The surface that this minibinder covers on its target, a bacterial DUF2442 domain-containing protein, is assembled from loops and adjoining stretches of strand and helix, where aromatic and aliphatic side chains lie among acidic ones. All structures described here are computed, and each statement about binding is a prediction drawn from a modelled interface rather than a measurement.

Target sequence: MYSGVKEVQPLPDYELLLTFENNEKRIFDMKPCLNKGLFKQLKDISLFNSVHVSFDTIQWDNGLDLCPEFLYTESISYTEKIPLKVQV

Starting binder, 92 residues: SFFYENGISDPDEIAEEIRRRGGLSPEELREFVEEFIKAVRESGESKSLILAEIRNYKRLVIAYQLAGVLSKEEKDELIAMLKEEFEEVKRR

Co-folded model of the target and the binder:
């Protein structure tokens, strides 16, 4: 069940677009985490936008990271986030 | 705690413990990381367990830098050692 993160893109409203090593794209909402411990610092948008991939997970410039299993479990599919308008 | 149970880690909590209790010297920490890497190379443990343990050591190294024990350069050297081993384990 291990799947690491290979890409991350910060989005508006403290969301993250994650691409996992199995090529799934998922949206993770950081807002529930922003009132806890040092994650409060991520309310600073400059710091939030420093997010990058590190050791198959995401990390910010202040050294905070998240477990990739947590990221996967608590995210939603990118397809579910964006309504399908065209059948292939 | 919530962070622990939900897979959230916070190096600053580890750094506070290091500052409060004292920790390894930079040289001792390097030896500790080197011995861990040797153990990984000799281990028959699962890939996913080993990768998770390498991330734990990454957090520890960052915490030592946050605690003021390691310079940024010393932290970067140890992180690079861990990254090299991480990639090697992924290739298994």
């Amino acid at each position: 069940m291990y799947s690491g993160v290979k890409e991350v893109q910060p989005l508006p409203d403290y969301e993250l677009l994650l691409t996992f090593e199995n090529n799934e794209k998922r949206i993770f909402d950081m807002k529930p985490c922003l009132n806890k411990g040092l994650f409060k610092q991520l309310k600073d948008i400059s710091l939030f936008n420093s997010v990058h991939v590190s050791f198959d997970t995401i990390q910010w410039d202040n050294g905070l990271d998240l477990c990739p299993e947590f990221l996967y479990t608590e995210s939603i599919s990118y397809t579910e986030k964006i309504p399908l308008k065209v059948q292939v | 705690s919530f962070f622990y149970e939900n897979g959230i880690s916070d190096p600053d909590e580890i750094a506070e413990e290091i500052r409060r209790r004292g920790g390894l010297s930079p040289e001792e920490l390097r030896e500790f990381v080197e011995e861990f890497i040797k153990a990984v190379r000799e281990s028959g443990e699962s890939k996913s367990l080993i990768l998770a343990e390498i991330r734990n050591y990454k957090r520890l190294v960052i915490a030592y830098q946050l605690a003021g024990v390691l310079s940024k350069e010393e932290k970067d050297e140890l992180i690079a050692m861990l990254k090299e081993e991480f990639e090697e384990v992924k290739r298994r």

In the starting model, the binder's N-terminal loop and the beginning of helix 1 lie across target L38, F39, L64, L66 and F70. Binder helices 3 and 4 surround target F55 and bring basic side chains to target E21, D56 and D65. Each candidate is made from, and compared with, the best design so far, termed the incumbent.

Carrying I62N, the binder is predicted to attach about as firmly as before. In helix 3, the isoleucine only grazes target Q59 and G63, and the asparagine only grazes Q59. So marginal a contact probably explains why a polar side chain is tolerated. The incumbent is unchanged.

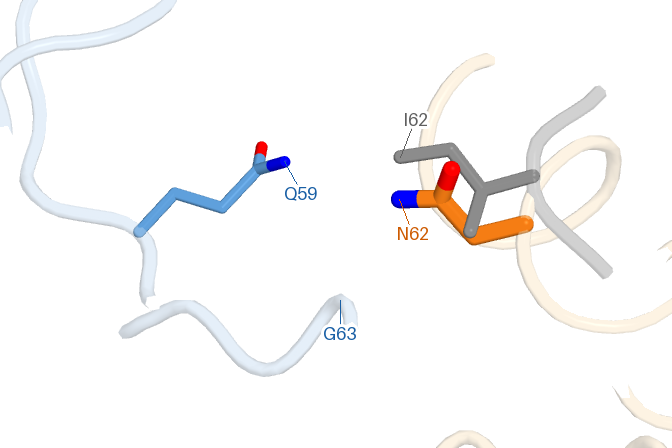
I62N beside target Q59 and G63, with the old side chain in gray, the new one in orange and target residues in blue. The close-ups each come from a single predicted structure, whose polar contacts are dashed; the text counts only contacts that most of the models share.

According to the model, K90N likely diminishes binding. The helix 4 lysine forms salt bridges with target E21 and D56 and also rests against D56. The variant yields no reliable pose, but a short, neutral amide presumably cannot replace that charge pairing. K90 is retained.

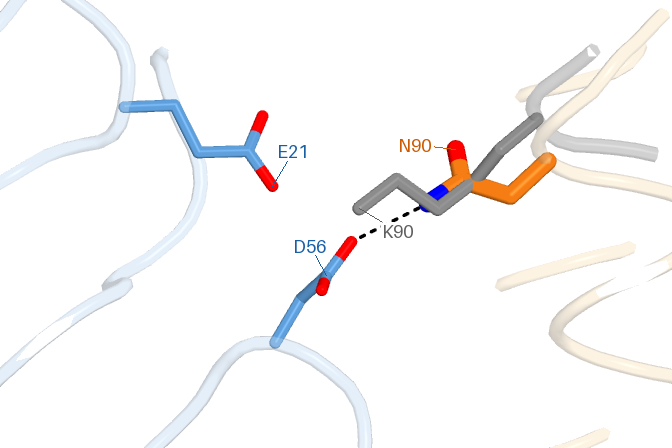
K90N with target E21 and D56.

Swapping in G7M is expected to leave a roughly equal binder. The loop glycine makes a main-chain hydrogen bond to the backbone of target C67, whereas methionine finds no stable partner, and binder F2 leaves target K36. These contacts appear dispensable, and the substitution is not kept.

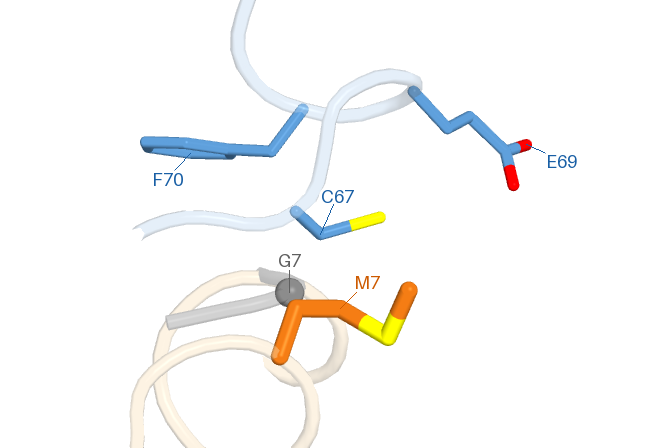
G7M with target C67, E69 and F70.

Under N6H and S48K together, predicted affinity hardly moves. The loop histidine lies against target F70 as the asparagine does, and the helix 3 lysine newly reaches target Y2. Elsewhere, gains at target F55 and G63 may offset losses at K36, L38 and L64. Neither substitution is adopted.

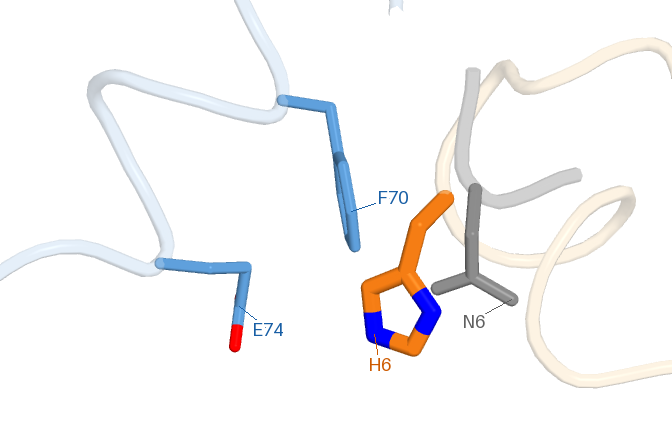
N6H with target F70 and E74.

The binder next receives F86V, and the computed outcome is a decline in binding. The helix 4 phenylalanine sits against target F55 and D56. With valine the complex cannot be placed with confidence; a small, branched side chain plausibly falls short of the surface that the ring covers. The incumbent stands.

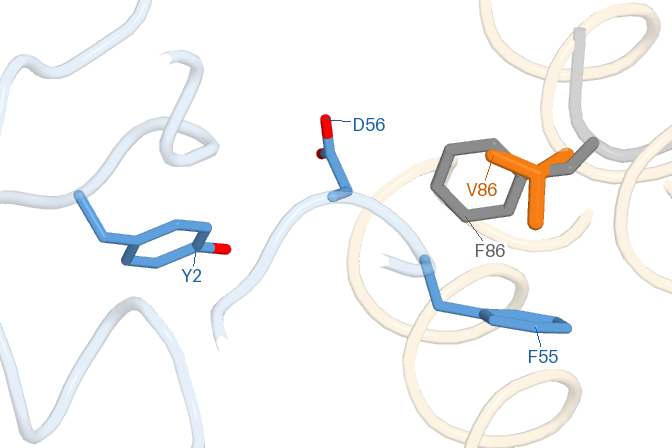
F86V with target Y2, F55 and D56.

For S9E, the predicted change in binding is negligible. The loop serine's hydrogen bond to target D65 is lost, and glutamate makes no lasting contact. It may simply turn toward solvent, avoiding the like charge of the aspartate. S9 stays.

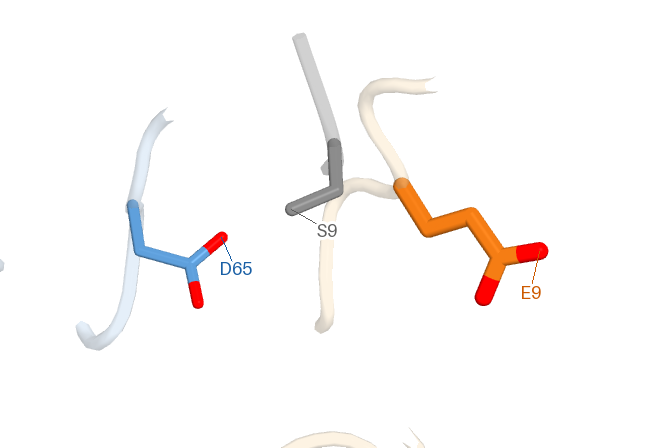
S9E with target D65.

With K83M, the modelled binder holds the target with much the same firmness. Both side chains lean on target F55 from helix 4, suggesting that the lysine's hydrocarbon stem supplies this contact and that methionine can stand in for it. The candidate is set aside.

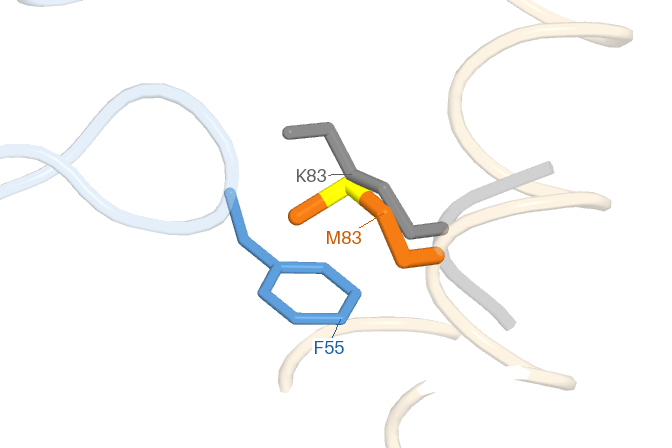
K83M with target F55.

The model indicates that D10W with P11Y likely enhances binding. The loop aspartate touches target L38 and L64, whereas tryptophan has no persistent contact. In helix 1, proline lies against target G63 and L64; tyrosine keeps L64 and hydrogen-bonds to target D65. The pose shifts, with binder D12 now bonding to the backbone of target L38 and binder R55 settling against target F55. Neither substitution is tested alone, so the gain belongs to the pair, and this candidate becomes the incumbent.

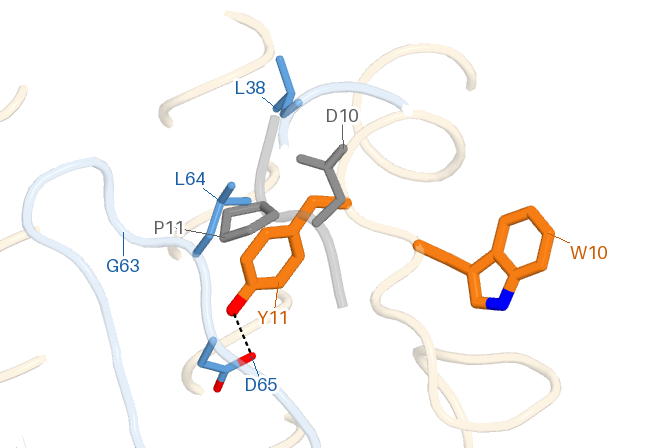
P11Y and D10W with target L38, G63, L64 and D65.

Introducing L51K is predicted to give about as good a binder. In the new incumbent, this helix 3 leucine no longer holds steadily to the target. Lysine adds a salt bridge to target D56, but binder D12 loses its bond to the target L38 backbone. That loss, or the cost of desolvating the charges, may cancel the benefit. L51 remains.

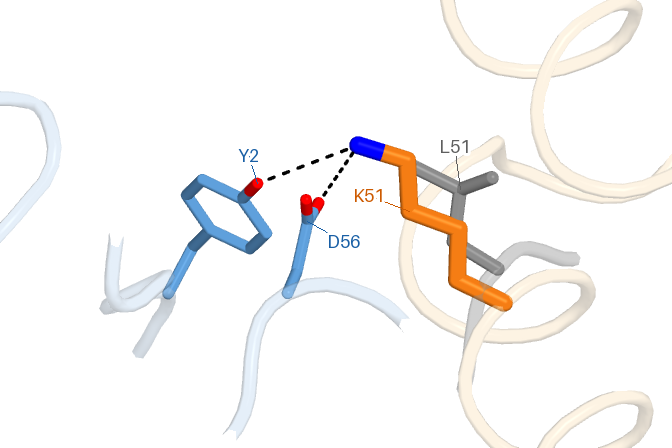
L51K with target Y2 and D56.

Under K58H, computed affinity moves downward. The helix 3 lysine lies along target F55 and pairs with the charge of target D65. Histidine keeps the F55 contact and hydrogen-bonds to target Q59 but no longer engages D65, which is the likely cost. The substitution is discarded.

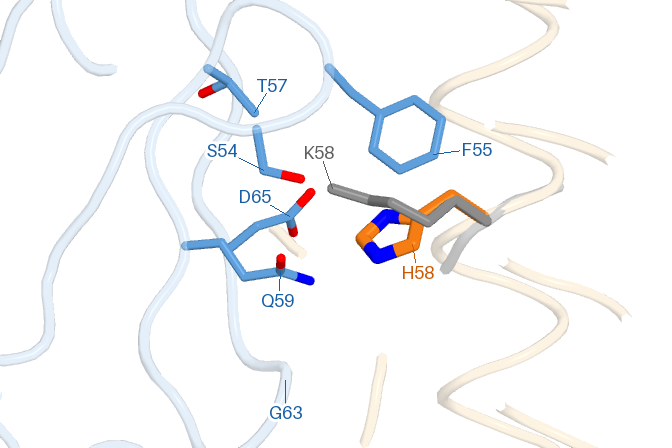
K58H with target S54, F55, T57, Q59, G63 and D65.

When L51K and K58R are made together, the predicted outcome is essentially no change. K51 again pairs with target D56. Arginine preserves the packing on target F55 and the salt bridge to D65 while adding hydrogen bonds to target S54 and Q59. The extra polar contacts bring no evident advantage, and the incumbent is retained.

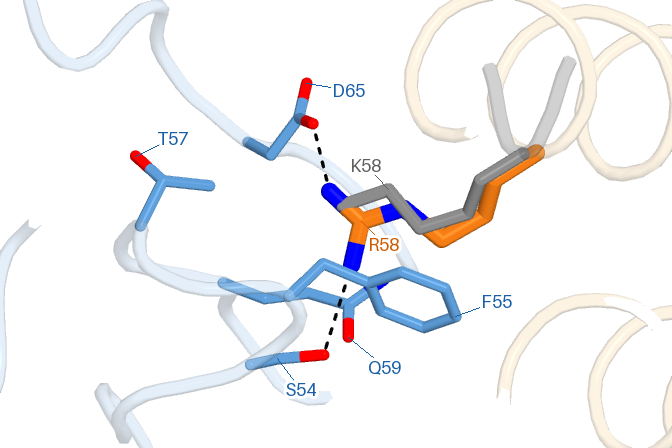
K58R with target S54, F55, T57, Q59 and D65.

For K58Y, the modelled change in binding is an increase. The salt bridge to target D65 disappears, but the ring lies against target F55, Q59 and D65, and the tyrosine hydrogen-bonds to the backbone of target G63. Taken with lysine, arginine and histidine, this suggests that reach toward D65 matters more than positive charge, and that broad packing with a polar anchor suits the site best. K58Y is carried forward.

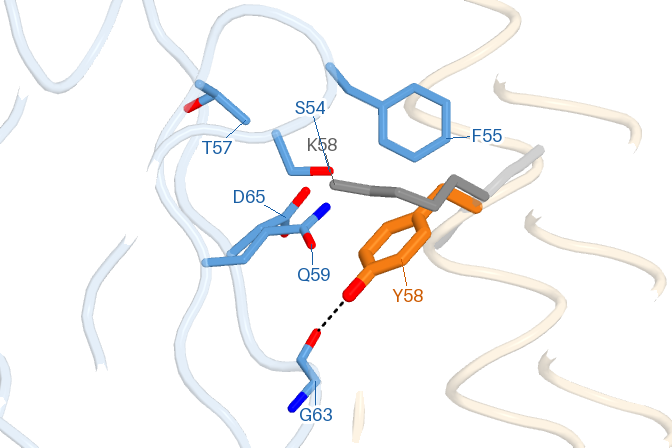
K58Y with target S54, F55, T57, Q59, G63 and D65.

Bearing S1N, the binder is expected to attach with similar firmness. Neither residue makes a sustained contact from the N-terminus, consistent with a position outside the interface. The substitution is not taken up.

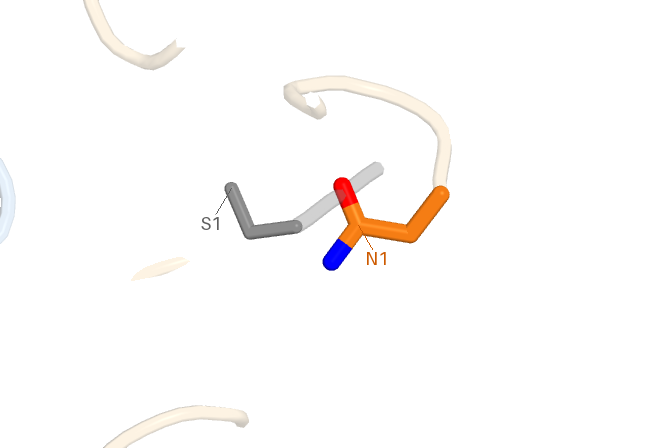
S1N, with the old binder laid onto the new pose and no target residue near enough to draw.

By the model's account, E84K likely has little effect on binding. Although it lies in helix 4, neither glutamate nor lysine engages the target here, so the reversed charge probably faces solvent. The incumbent keeps E84.

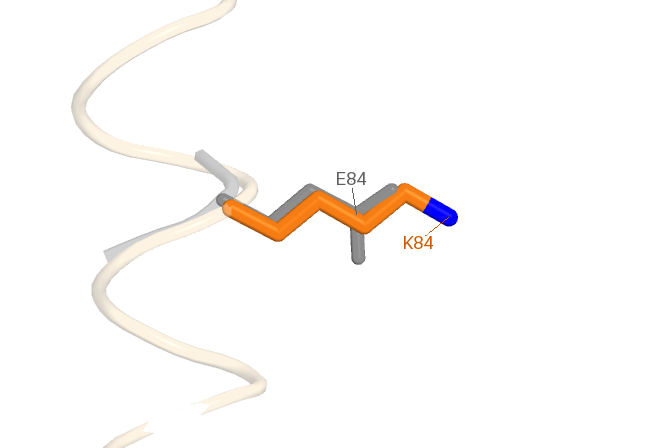
E84K, with no target residue close enough to show.

Swapping in F86I leaves a far weaker binder in the prediction. The aromatic ring that meets target F55 and D56 is removed, and no dependable pose emerges. Together with the valine result, this implies that hydrophobicity alone is insufficient and that the ring's size or flat shape matters. F86 is kept.

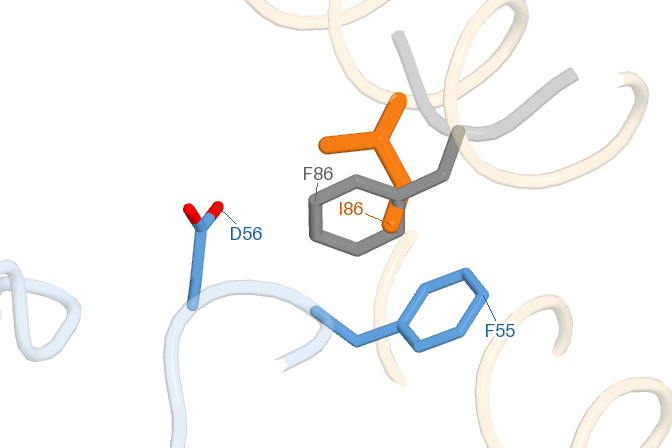
F86I with target F55 and D56.

Under Y11M, predicted affinity moves upward. Methionine gives up the tyrosine's hydrogen bond to target D65, keeps the contact with target L64 and adds one with G63. The original proline touches the same residues, so the advantage may lie in how closely a flexible, nonpolar chain fits them. This candidate becomes the incumbent.

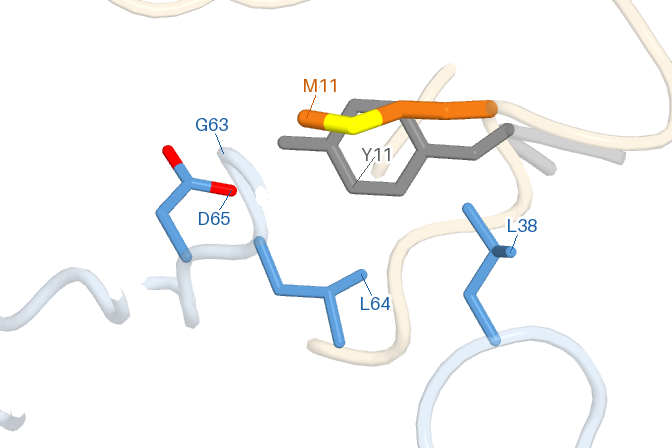
Y11M with target L38, G63, L64 and D65.

L82F and F86L are introduced together, and the computed outcome is a steep decline. In the incumbent, both helix 4 residues press on target F55, and F86 also meets target D56. The variant has no trustworthy pose. Moving the ring by a helical turn apparently does not compensate for its removal from position 86, although crowding by F82 could also contribute. Both substitutions are dropped.

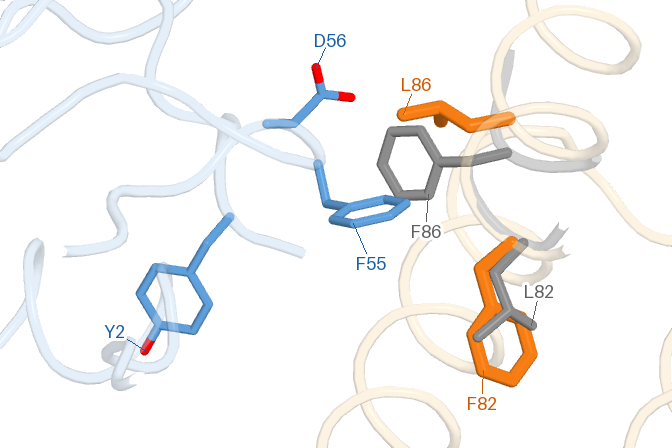
F86L and L82F with target Y2, F55 and D56.

For E35R with E42K, the predicted change in binding is a large decrease. Neither helix 2 position has a stable contact with the target before or after, so the contacts do not explain the result. The incumbent is unchanged.

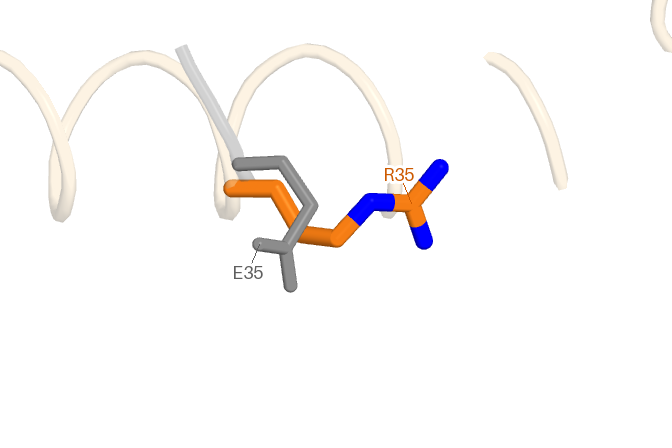
E35R, with no target residue within drawing range.

The best design overall carries D10W, P11M and K58Y. Its interface is modelled with confidence, and it is predicted to bind far better than the starting design.

Final binder sequence: SFFYENGISWMDEIAEEIRRRGGLSPEELREFVEEFIKAVRESGESKSLILAEIRNYYRLVIAYQLAGVLSKEEKDELIAMLKEEFEEVKRR

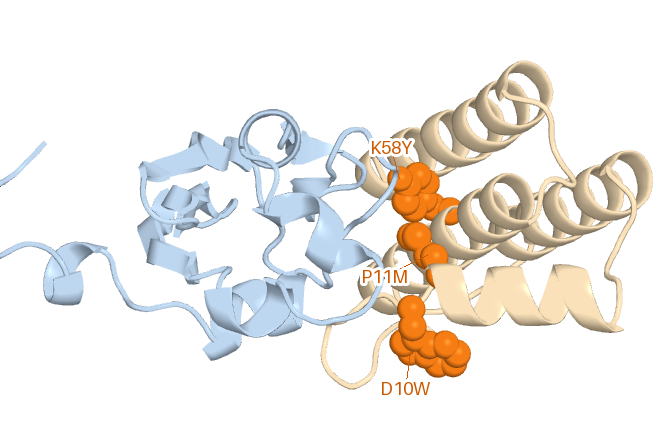
The whole final complex, with the target in pale blue, the binder in pale orange and side chains that differ from the start as orange spheres.

The predictions favor a binder that encloses target F55, here with binder I54, R55, Y58, I79, L82, K83 and F86. Among the residues tried, binder position 86 needs phenylalanine, whereas 83 accepts lysine or methionine. Position 58 does best with tyrosine, which spans target F55, Q59 and D65 and bonds to the G63 backbone. Position 11, in the presence of W10, prefers methionine to tyrosine against target G63 and L64. Position 90 favors a long, basic side chain facing target E21 and D56. Binder I8, on target C33, F39 and F70, and binder R59, paired with target D65, also form part of the interface but are untested.

The predictions argue against aliphatic replacements at binder position 86, histidine at 58, a short neutral residue at 90 and the combined charge reversals at 35 and 42. An added salt bridge from position 51 and the substitutions tried at 1, 6, 7, 9, 48, 62 and 84 bring no expected gain, so the modelled preference is for close packing around target F55 and G63 to D65, with the charge pairing of binder K90 left intact.